Target, an HTH iclR-type domain-containing protein from a Candidatus Aenigmatarchaeota archaeon: MEKSKRPSFYKNTSENVLKIFDVLKKARDEDGSYLTVSEISRRSGLHRWTVSRTIDMYMSQFLDVVMPEELEHVGVKIKLVRLSDPGIKKDAVLRSIRIKI

Starting binder, a 120-residue nanobody (VHH): QVQLQESGGGLVQPGGSLRLSCAASGSITSNYIIGWYRQAPGKQREQVATIIGRDLTFYADSVKGRFTISRDNAKNTVYLQMNSLKPEDTAVYYCNAKEPKGNKLENDSWGQGTQVTVSS

Predicted structure:
Amino acid sequence: MEKSKRPSFYKNTSENVLKIFDVLKKARDEDGSYLTVSEISRRSGLHRWTVSRTIDMYMSQFLDVVMPEELEHVGVKIKLVRLSDPGIKKDAVLRSIRIKI
Amino acid sequence: QVQLQESGGGLVQPGGSLRLSCAASGSITSNYIIGWYRQAPGKQREQVATIIGRDLTFYADSVKGRFTISRDNAKNTVYLQMNSLKPEDTAVYYCNAKEPKGNKLENDSWGQGTQVTVSS
């Protein structure tokens, strides 16, 4: 059974969250790395604006976020992001999306 | 907490080059935010160059195109290549390392500095 590529708002948001989650989970498991929004965009294939919005609106409670003050002079806020706990599961994140929507 | 030691400073003529090294006594993971700062007499310490992770770099406007920060994780060392040096680059250069943990930057470490003097 073929499913449409134009999913409901929930399906689109869930797909973006899962792509970002997979990138962050892999980095967390490898060496605990924080990633910038630009690096998450590159690895997930999502546009940088989409990554930033998705993180801020739907994923922030699952993430450690650091914004180094010494880089503010470049005119762009830099966010370093990782999963706060390497044990966080996709299902927990997906349940959180439904509550917020 | 890592300990940092700068080296490579010295006296150089305008237009010359120097390469500064920052050797760490502890492990510098890919998470560290590592930077070079400088302080001239009577002035506040200023950021010169910063490297985050593998290759994300930022530079002060006054050094863009002339200075390059890089890291060699196998040697646990960060470098500052300084080209086209000007008298205004004269300062003590400090290496700094910070580690992100949770929502904070921790383990803020400074080296003792290395003098760079650009003079005829």

The site combines a target loop running from Asp31 to Thr36, strands carrying Val65, Val66 and Leu80, and a largely hydrophobic stretch that includes Pro68, Leu71 and Ile78. The starting binder's CDR1 hydrogen bonds to the loop, its CDR2 rests against Leu71, Ile78 and Leu80, and its CDR3 lies along Tyr34, Val65 and Val66. Residues are numbered sequentially along each chain, not by an antibody scheme. All structures and outcomes here are computed predictions, not experimental results.

## Round 1

Is binding enhanced by lysine in place of Thr57, glycine in place of Asn103 and glutamine in place of Glu106?

Prediction: No, it is greatly diminished, and the starting design remains the current lead. Of the three original residues, only Asn103 in CDR3 has a steady contact, a hydrogen bond to the backbone of target Val65. Glycine may lose that bond and loosen the loop, but the variant cannot be placed reliably on the target, and no single swap can be blamed.

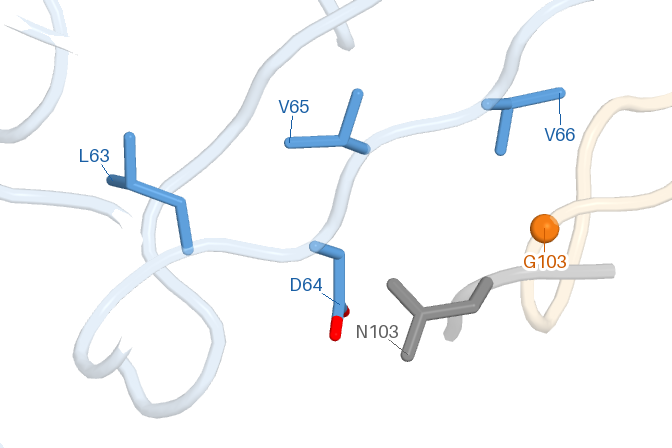
Glycine in place of Asn103 near target Val65 and Val66, with the old residue gray, the new one orange and the target blue. Each close-up shows one of several predicted models, with close polar atoms joined by dashes; the text counts only contacts that most of the models share.

## Round 2

What does leucine in place of Pro100 do to binding?

Prediction: It enhances binding, and this variant becomes the current lead. Proline at this CDR3 position sits against target Tyr34 and Val66. Leucine keeps both contacts and also reaches target Leu80, so its longer, branched side chain probably fills the hydrophobic patch more completely. CDR1 adjusts too: Asn31 trades its hydrogen bond to target Tyr34 for packing against that residue, and Ile33 loses touch with target Leu80.

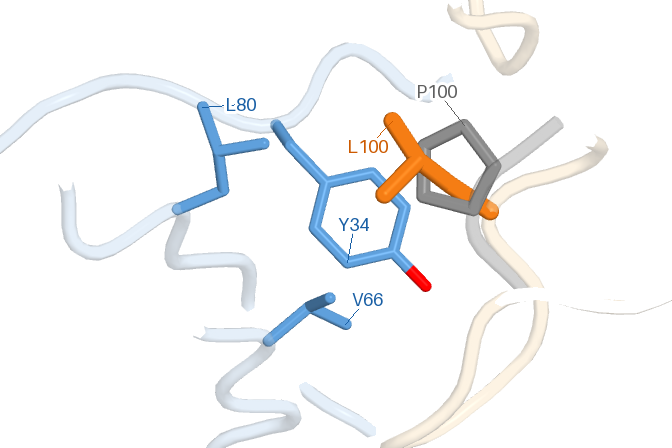
Leucine in place of Pro100, with target Tyr34, Val66 and Leu80.

## Round 3

I need a binder at least as good as the current lead. Does lysine in place of Leu105 clear that bar?

Prediction: No, it falls short. Leu105 in CDR3 covers target Val66 and Pro68. Lysine leaves them to form a salt bridge with target Glu70, which binder Lys98 now pairs with as well. Exposed charges are already well solvated by water, so these pairings may not repay the lost hydrophobic contact.

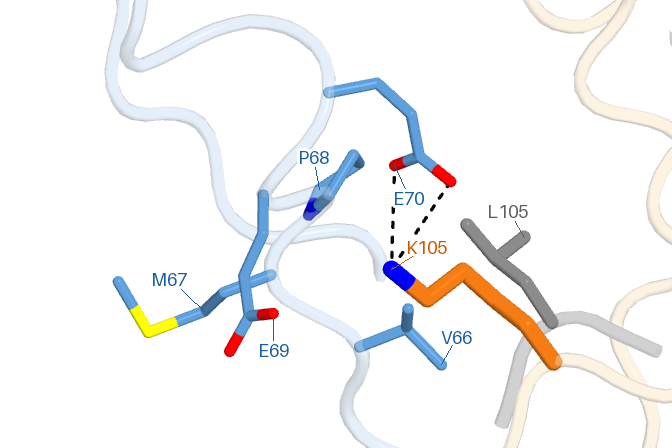
Lysine in place of Leu105, with target Val66, Pro68 and Glu70.

## Round 4

With histidine in place of Ser30, serine in place of Asn103 and phenylalanine in place of Leu105, is the variant a poorer binder than the current lead?

Prediction: Yes, a poorer binder. Each position keeps its target partners: histidine hydrogen bonds to Asp31, serine bonds to the Val65 backbone, and phenylalanine lies on Val66 and Pro68. Binder framework residue Gln47 comes away from target His73, but otherwise the contacts do little to explain the decline.

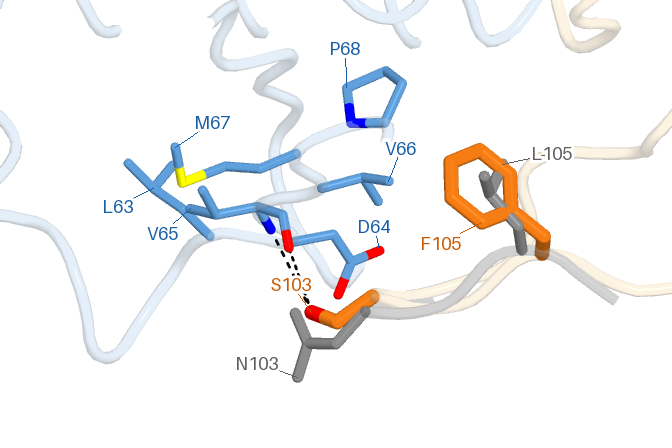
Phenylalanine in place of Leu105 and serine in place of Asn103, with target Val65, Val66 and Pro68.

## Round 5

Is binding lower or higher with asparagine in place of Thr50?

Prediction: Neither; it is essentially the same, and threonine stays. In the current lead, this CDR2 residue only grazes target Leu71. Asparagine makes fuller contact, but a polar amide probably gains little from lying against a hydrocarbon side chain.

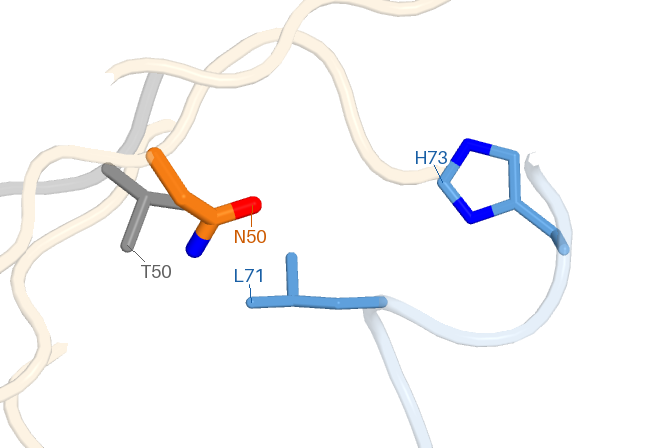
Asparagine in place of Thr50, with target Leu71 and His73.

## Round 6

Is binding enhanced by threonine in place of Ile52, leucine in place of Phe58 and phenylalanine in place of Leu100?

Prediction: No, it is sharply diminished, and no dependable bound arrangement emerges. In the current lead, Ile52 meets target Leu80, Phe58 meets target Leu71 and Ile78, and Leu100 spans target Tyr34, Val66 and Leu80. Shrinking two CDR2 side chains while enlarging one in CDR3 may spoil the hydrophobic fit, though their separate effects are unknown.

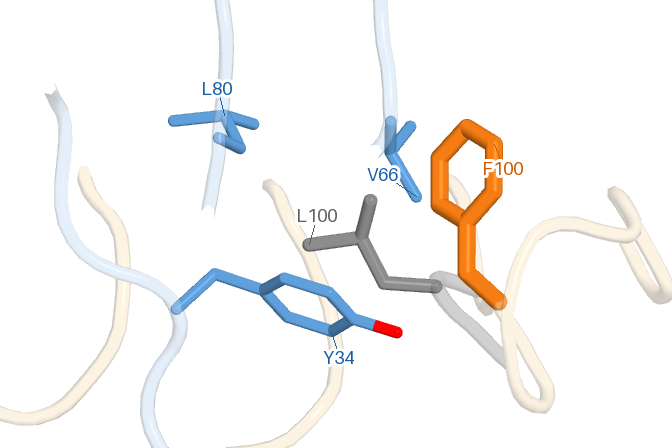
Phenylalanine in place of Leu100, with target Tyr34, Val66 and Leu80.

## Round 7

Does a variant with glutamate in place of Ser30, isoleucine in place of Leu100 and glutamine in place of Gly102 at least match the current lead?

Prediction: No, it falls far short. Its position on the target is uncertain, so only the old contacts offer clues. Ser30 bonds to the backbone of target Asp31, where glutamate would bring two negative charges together. Isoleucine branches closer to the backbone than leucine and may fit the hydrophobic patch differently, while glutamine could strain the loop where Gly102 bonds to target Tyr34. Any of these might contribute.

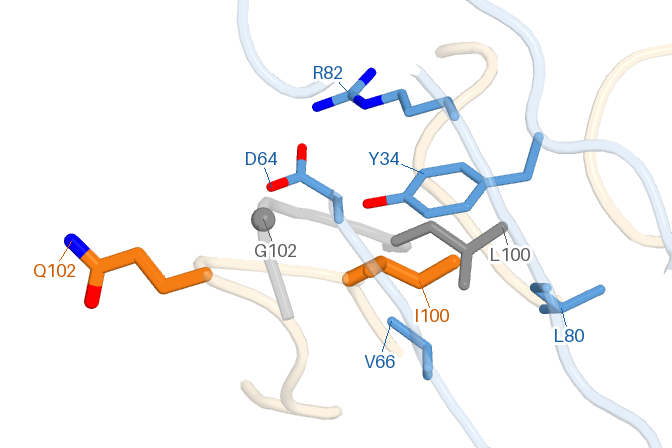
Isoleucine in place of Leu100 and glutamine in place of Gly102, with target Tyr34, Val66 and Leu80.

## Round 8

Do isoleucine in place of Asn31, glutamine in place of Leu56 and tyrosine in place of Asn103 make a poorer binder?

Prediction: Yes, a far poorer one, with no trustworthy model of the complex. Leu56 only brushes target Thr36, whereas Asn31 and Asn103 hydrogen bond to the target backbone at Gly32 and Val65. Losing both small polar anchors is a plausible cause, although the swaps are not tested apart.

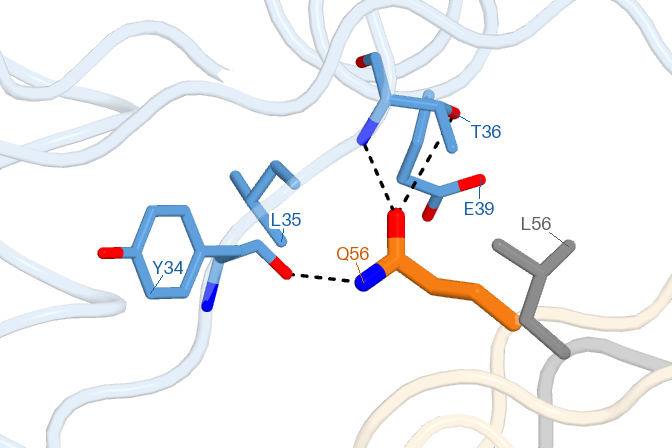
Glutamine in place of Leu56, with target Tyr34, Thr36 and Glu39.

## Round 9

Is binding lower or higher with serine in place of Asn103 and arginine in place of Lys104?

Prediction: Neither; it is about the same, and the swaps are not kept. Serine preserves the hydrogen bond to the backbone of target Val65, and arginine, like lysine, merely skims target Val66. Serine thus appears tolerable at 103, which suggests that the decline in round 4 comes from the other swaps there.

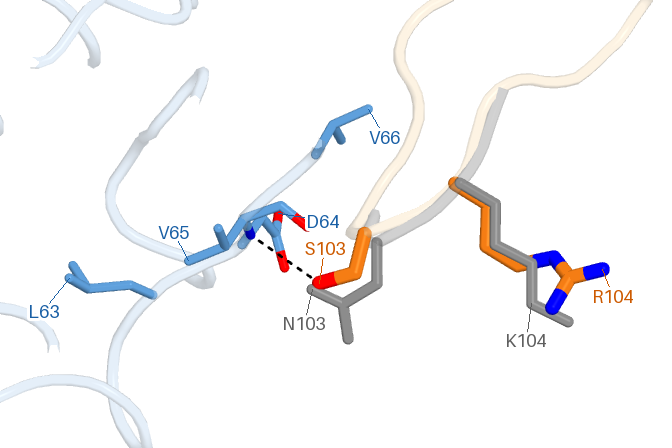
Serine in place of Asn103 and arginine in place of Lys104, with target Val65 and Val66.

## Round 10

Is binding enhanced by valine in place of Ser30, proline in place of Gly53 and serine in place of Arg54?

Prediction: Yes, it is enhanced, and all three swaps enter the current lead. Valine rests against target Asp31, replacing serine's hydrogen bond. In CDR2, proline adds faint contact with target Tyr34 and Leu80, while position 54 gives up a salt bridge to target Asp31 and only brushes target Tyr34, Leu35 and Glu39. Binder Gln47 and Ile52 also lose packing. Proline may stiffen CDR2 helpfully, but the contacts do not establish the source of the gain.

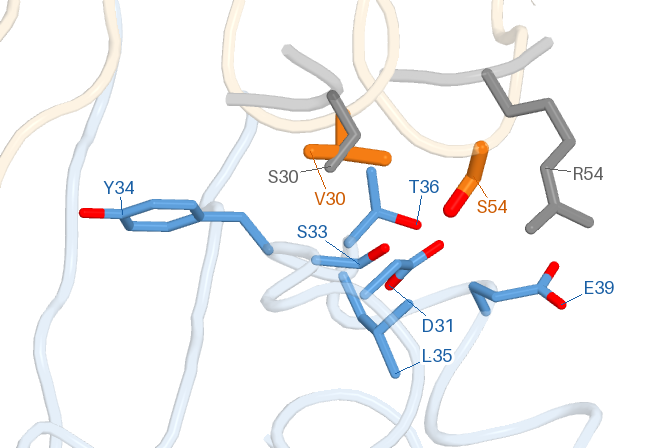
Valine in place of Ser30 and serine in place of Arg54, with target Asp31, Tyr34 and Glu39.

## Round 11

What does tyrosine in place of Gly102 do to binding?

Prediction: It impairs binding, so glycine stays. The backbone hydrogen bond to target Tyr34 survives, and the binder even gains contacts, from Gln47 to target His73 and from Pro53 to target Tyr34. The contacts therefore do not explain the loss. This part of CDR3 may need a backbone shape that glycine adopts more easily.

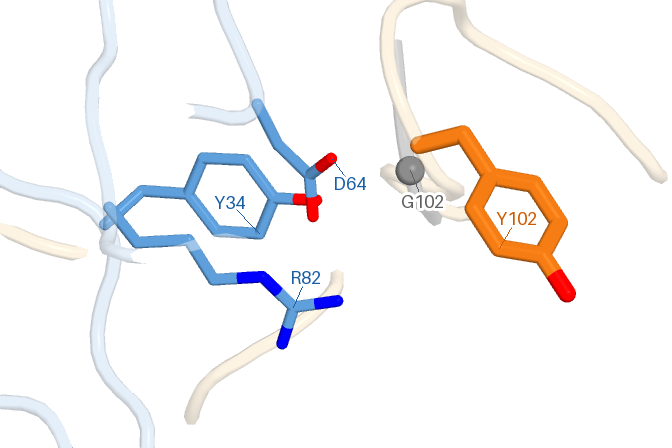
Tyrosine in place of Gly102, with target Tyr34, Asp64 and Arg82.

## Round 12

The bar is again the current lead. Does a variant with glycine in place of both Ser54 and Phe58 clear it?

Prediction: Yes, and surpasses it, becoming the current lead. Position 54 loses its faint contacts. Where Phe58 lies against target Leu71, Val76 and Ile78, glycine only grazes Val74 and Val76. Elsewhere, binder Ile33 reaches target Leu71, Gln47 meets target Val74, and Asn31 regains its bond to the backbone of target Tyr34, although CDR3 loses packing with target Pro68 and Glu70. Removing the ring may let the binder settle more favorably, but the gain belongs to the pair of swaps.

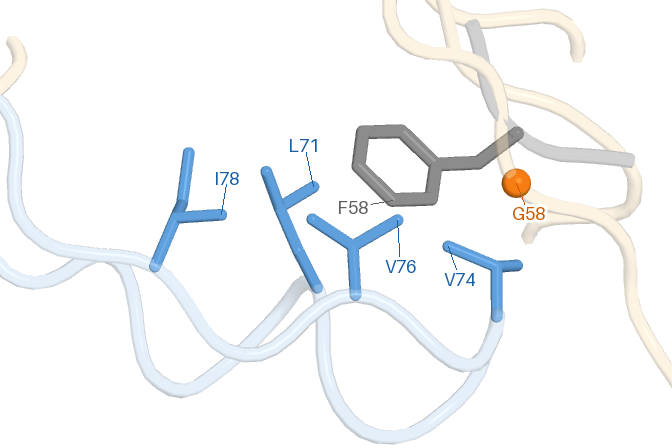
Glycine in place of Phe58, with target Leu71, Val74, Val76 and Ile78.

## Round 13

Is a variant with glutamine in place of Asn31, glycine in place of Tyr59 and lysine in place of Leu100 a poorer binder?

Prediction: Yes, much poorer, and it shifts on the target. Glutamine loses Asn31's bonds to the backbone of target Gly32 and Tyr34, and position 59 loses its backbone pairing with target Val74. Lys100 bonds through its backbone to target Tyr34 and Arg82 but no longer reaches target Leu80. The new bonds apparently cannot offset disruption in all three CDRs.

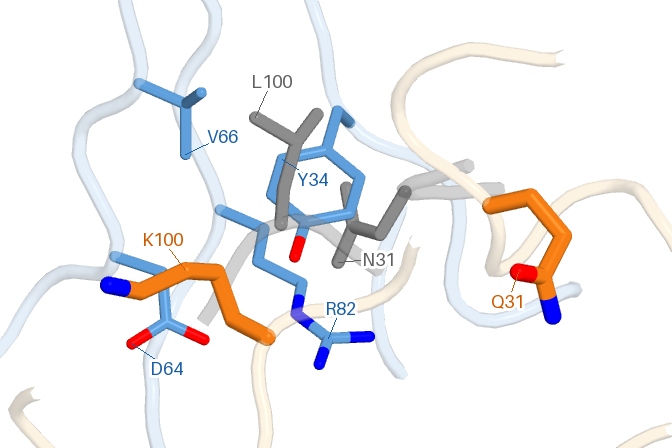
Lysine in place of Leu100 and glutamine in place of Asn31, with target Tyr34, Asp64, Val66 and Arg82, and the old binder overlaid on the new pose.

## Round 14

Is binding lower or higher with methionine in place of Leu100 and valine in place of Leu105?

Prediction: Lower. Methionine retains contact with target Tyr34, Val66 and Leu80, while the shorter valine scarcely reaches target Val66, which Leu105 covers. Thinner packing at 105 would agree with round 3, though methionine's greater flexibility could also carry a cost.

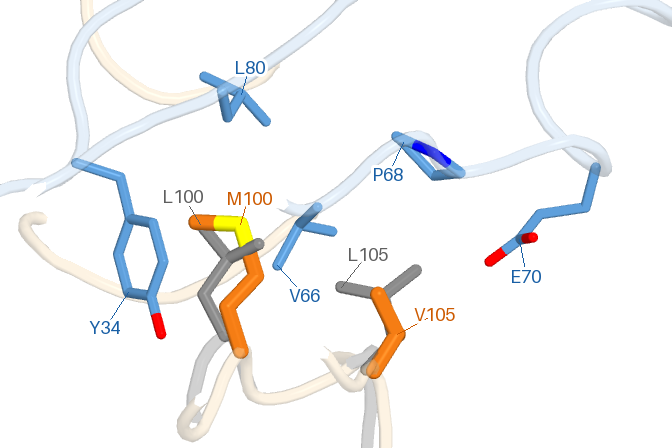
Methionine in place of Leu100 and valine in place of Leu105, with target Tyr34, Val66, Pro68 and Leu80.

## Round 15

Is binding enhanced by lysine in place of Asn31 and glutamate in place of Gly58?

Prediction: No, it is greatly diminished. Lysine makes no lasting contact, forfeiting the bonds to target Gly32 and Tyr34. Glutamate puts a charge against hydrophobic target Ile78, and neighboring binder Tyr59 loses its backbone bond to target Val74. Either swap could be costly.

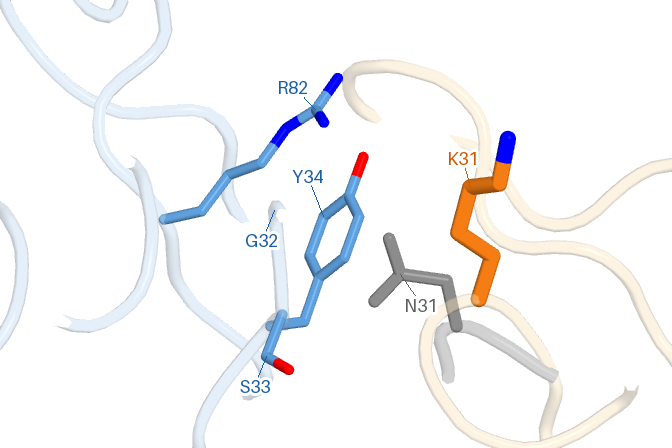
Lysine in place of Asn31, with target Gly32, Ser33 and Tyr34.

## Round 16

What does isoleucine in place of Thr57 do to binding?

Prediction: It leaves binding essentially unchanged, and threonine stays. Both residues make only glancing contact with target Val76, so extra hydrophobic surface at this CDR2 position probably has little to act on.

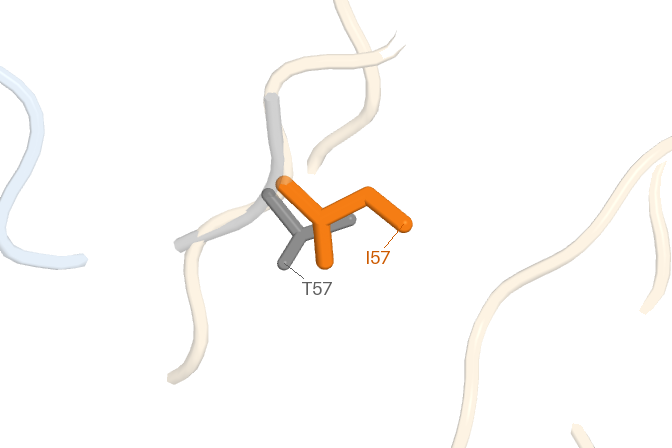
Isoleucine in place of Thr57, with no target residue near enough to draw.

## What the target wants

The best design comes from round 12 and is predicted to bind far better than the start. It carries valine in place of Ser30, proline in place of Gly53, glycine in place of both Arg54 and Phe58, and leucine in place of Pro100.

Final binder: QVQLQESGGGLVQPGGSLRLSCAASGSITVNYIIGWYRQAPGKQREQVATIIPGDLTGYADSVKGRFTISRDNAKNTVYLQMNSLKPEDTAVYYCNAKELKGNKLENDSWGQGTQVTVSS

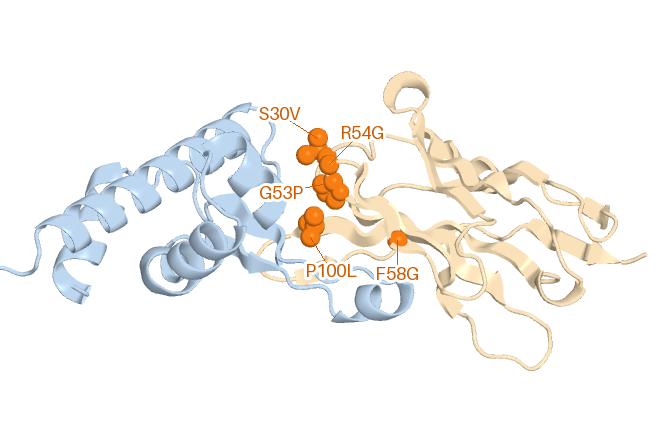
The final complex, with the target pale blue, the binder pale orange and side chains that differ from the start as orange spheres.

The predictions favor leucine at binder position 100, against target Tyr34, Val66 and Leu80, and at 105, against target Val66. Around this hydrophobic center they favor short polar side chains that bond to the target backbone: asparagine at 31, and asparagine or serine at 103. Glycine is preferred at 102, whose backbone bonds to target Tyr34.

Binder Ile33, Gln47, Thr50 and Ile52 cover the target's hydrophobic stretch from Pro68 to Ile78, alongside the backbone bond from Tyr59 to target Val74. Valine at 30, proline at 53 and glycines at 54 and 58 are favored, though only as parts of combined swaps.

The predictions argue against lysine at 105 and tyrosine at 102 and, less directly, against replacing Asn31 or Leu100 or putting a negative charge at 30 or 58. They favor preserving hydrophobic fit and backbone hydrogen bonds over adding salt bridges or bulk.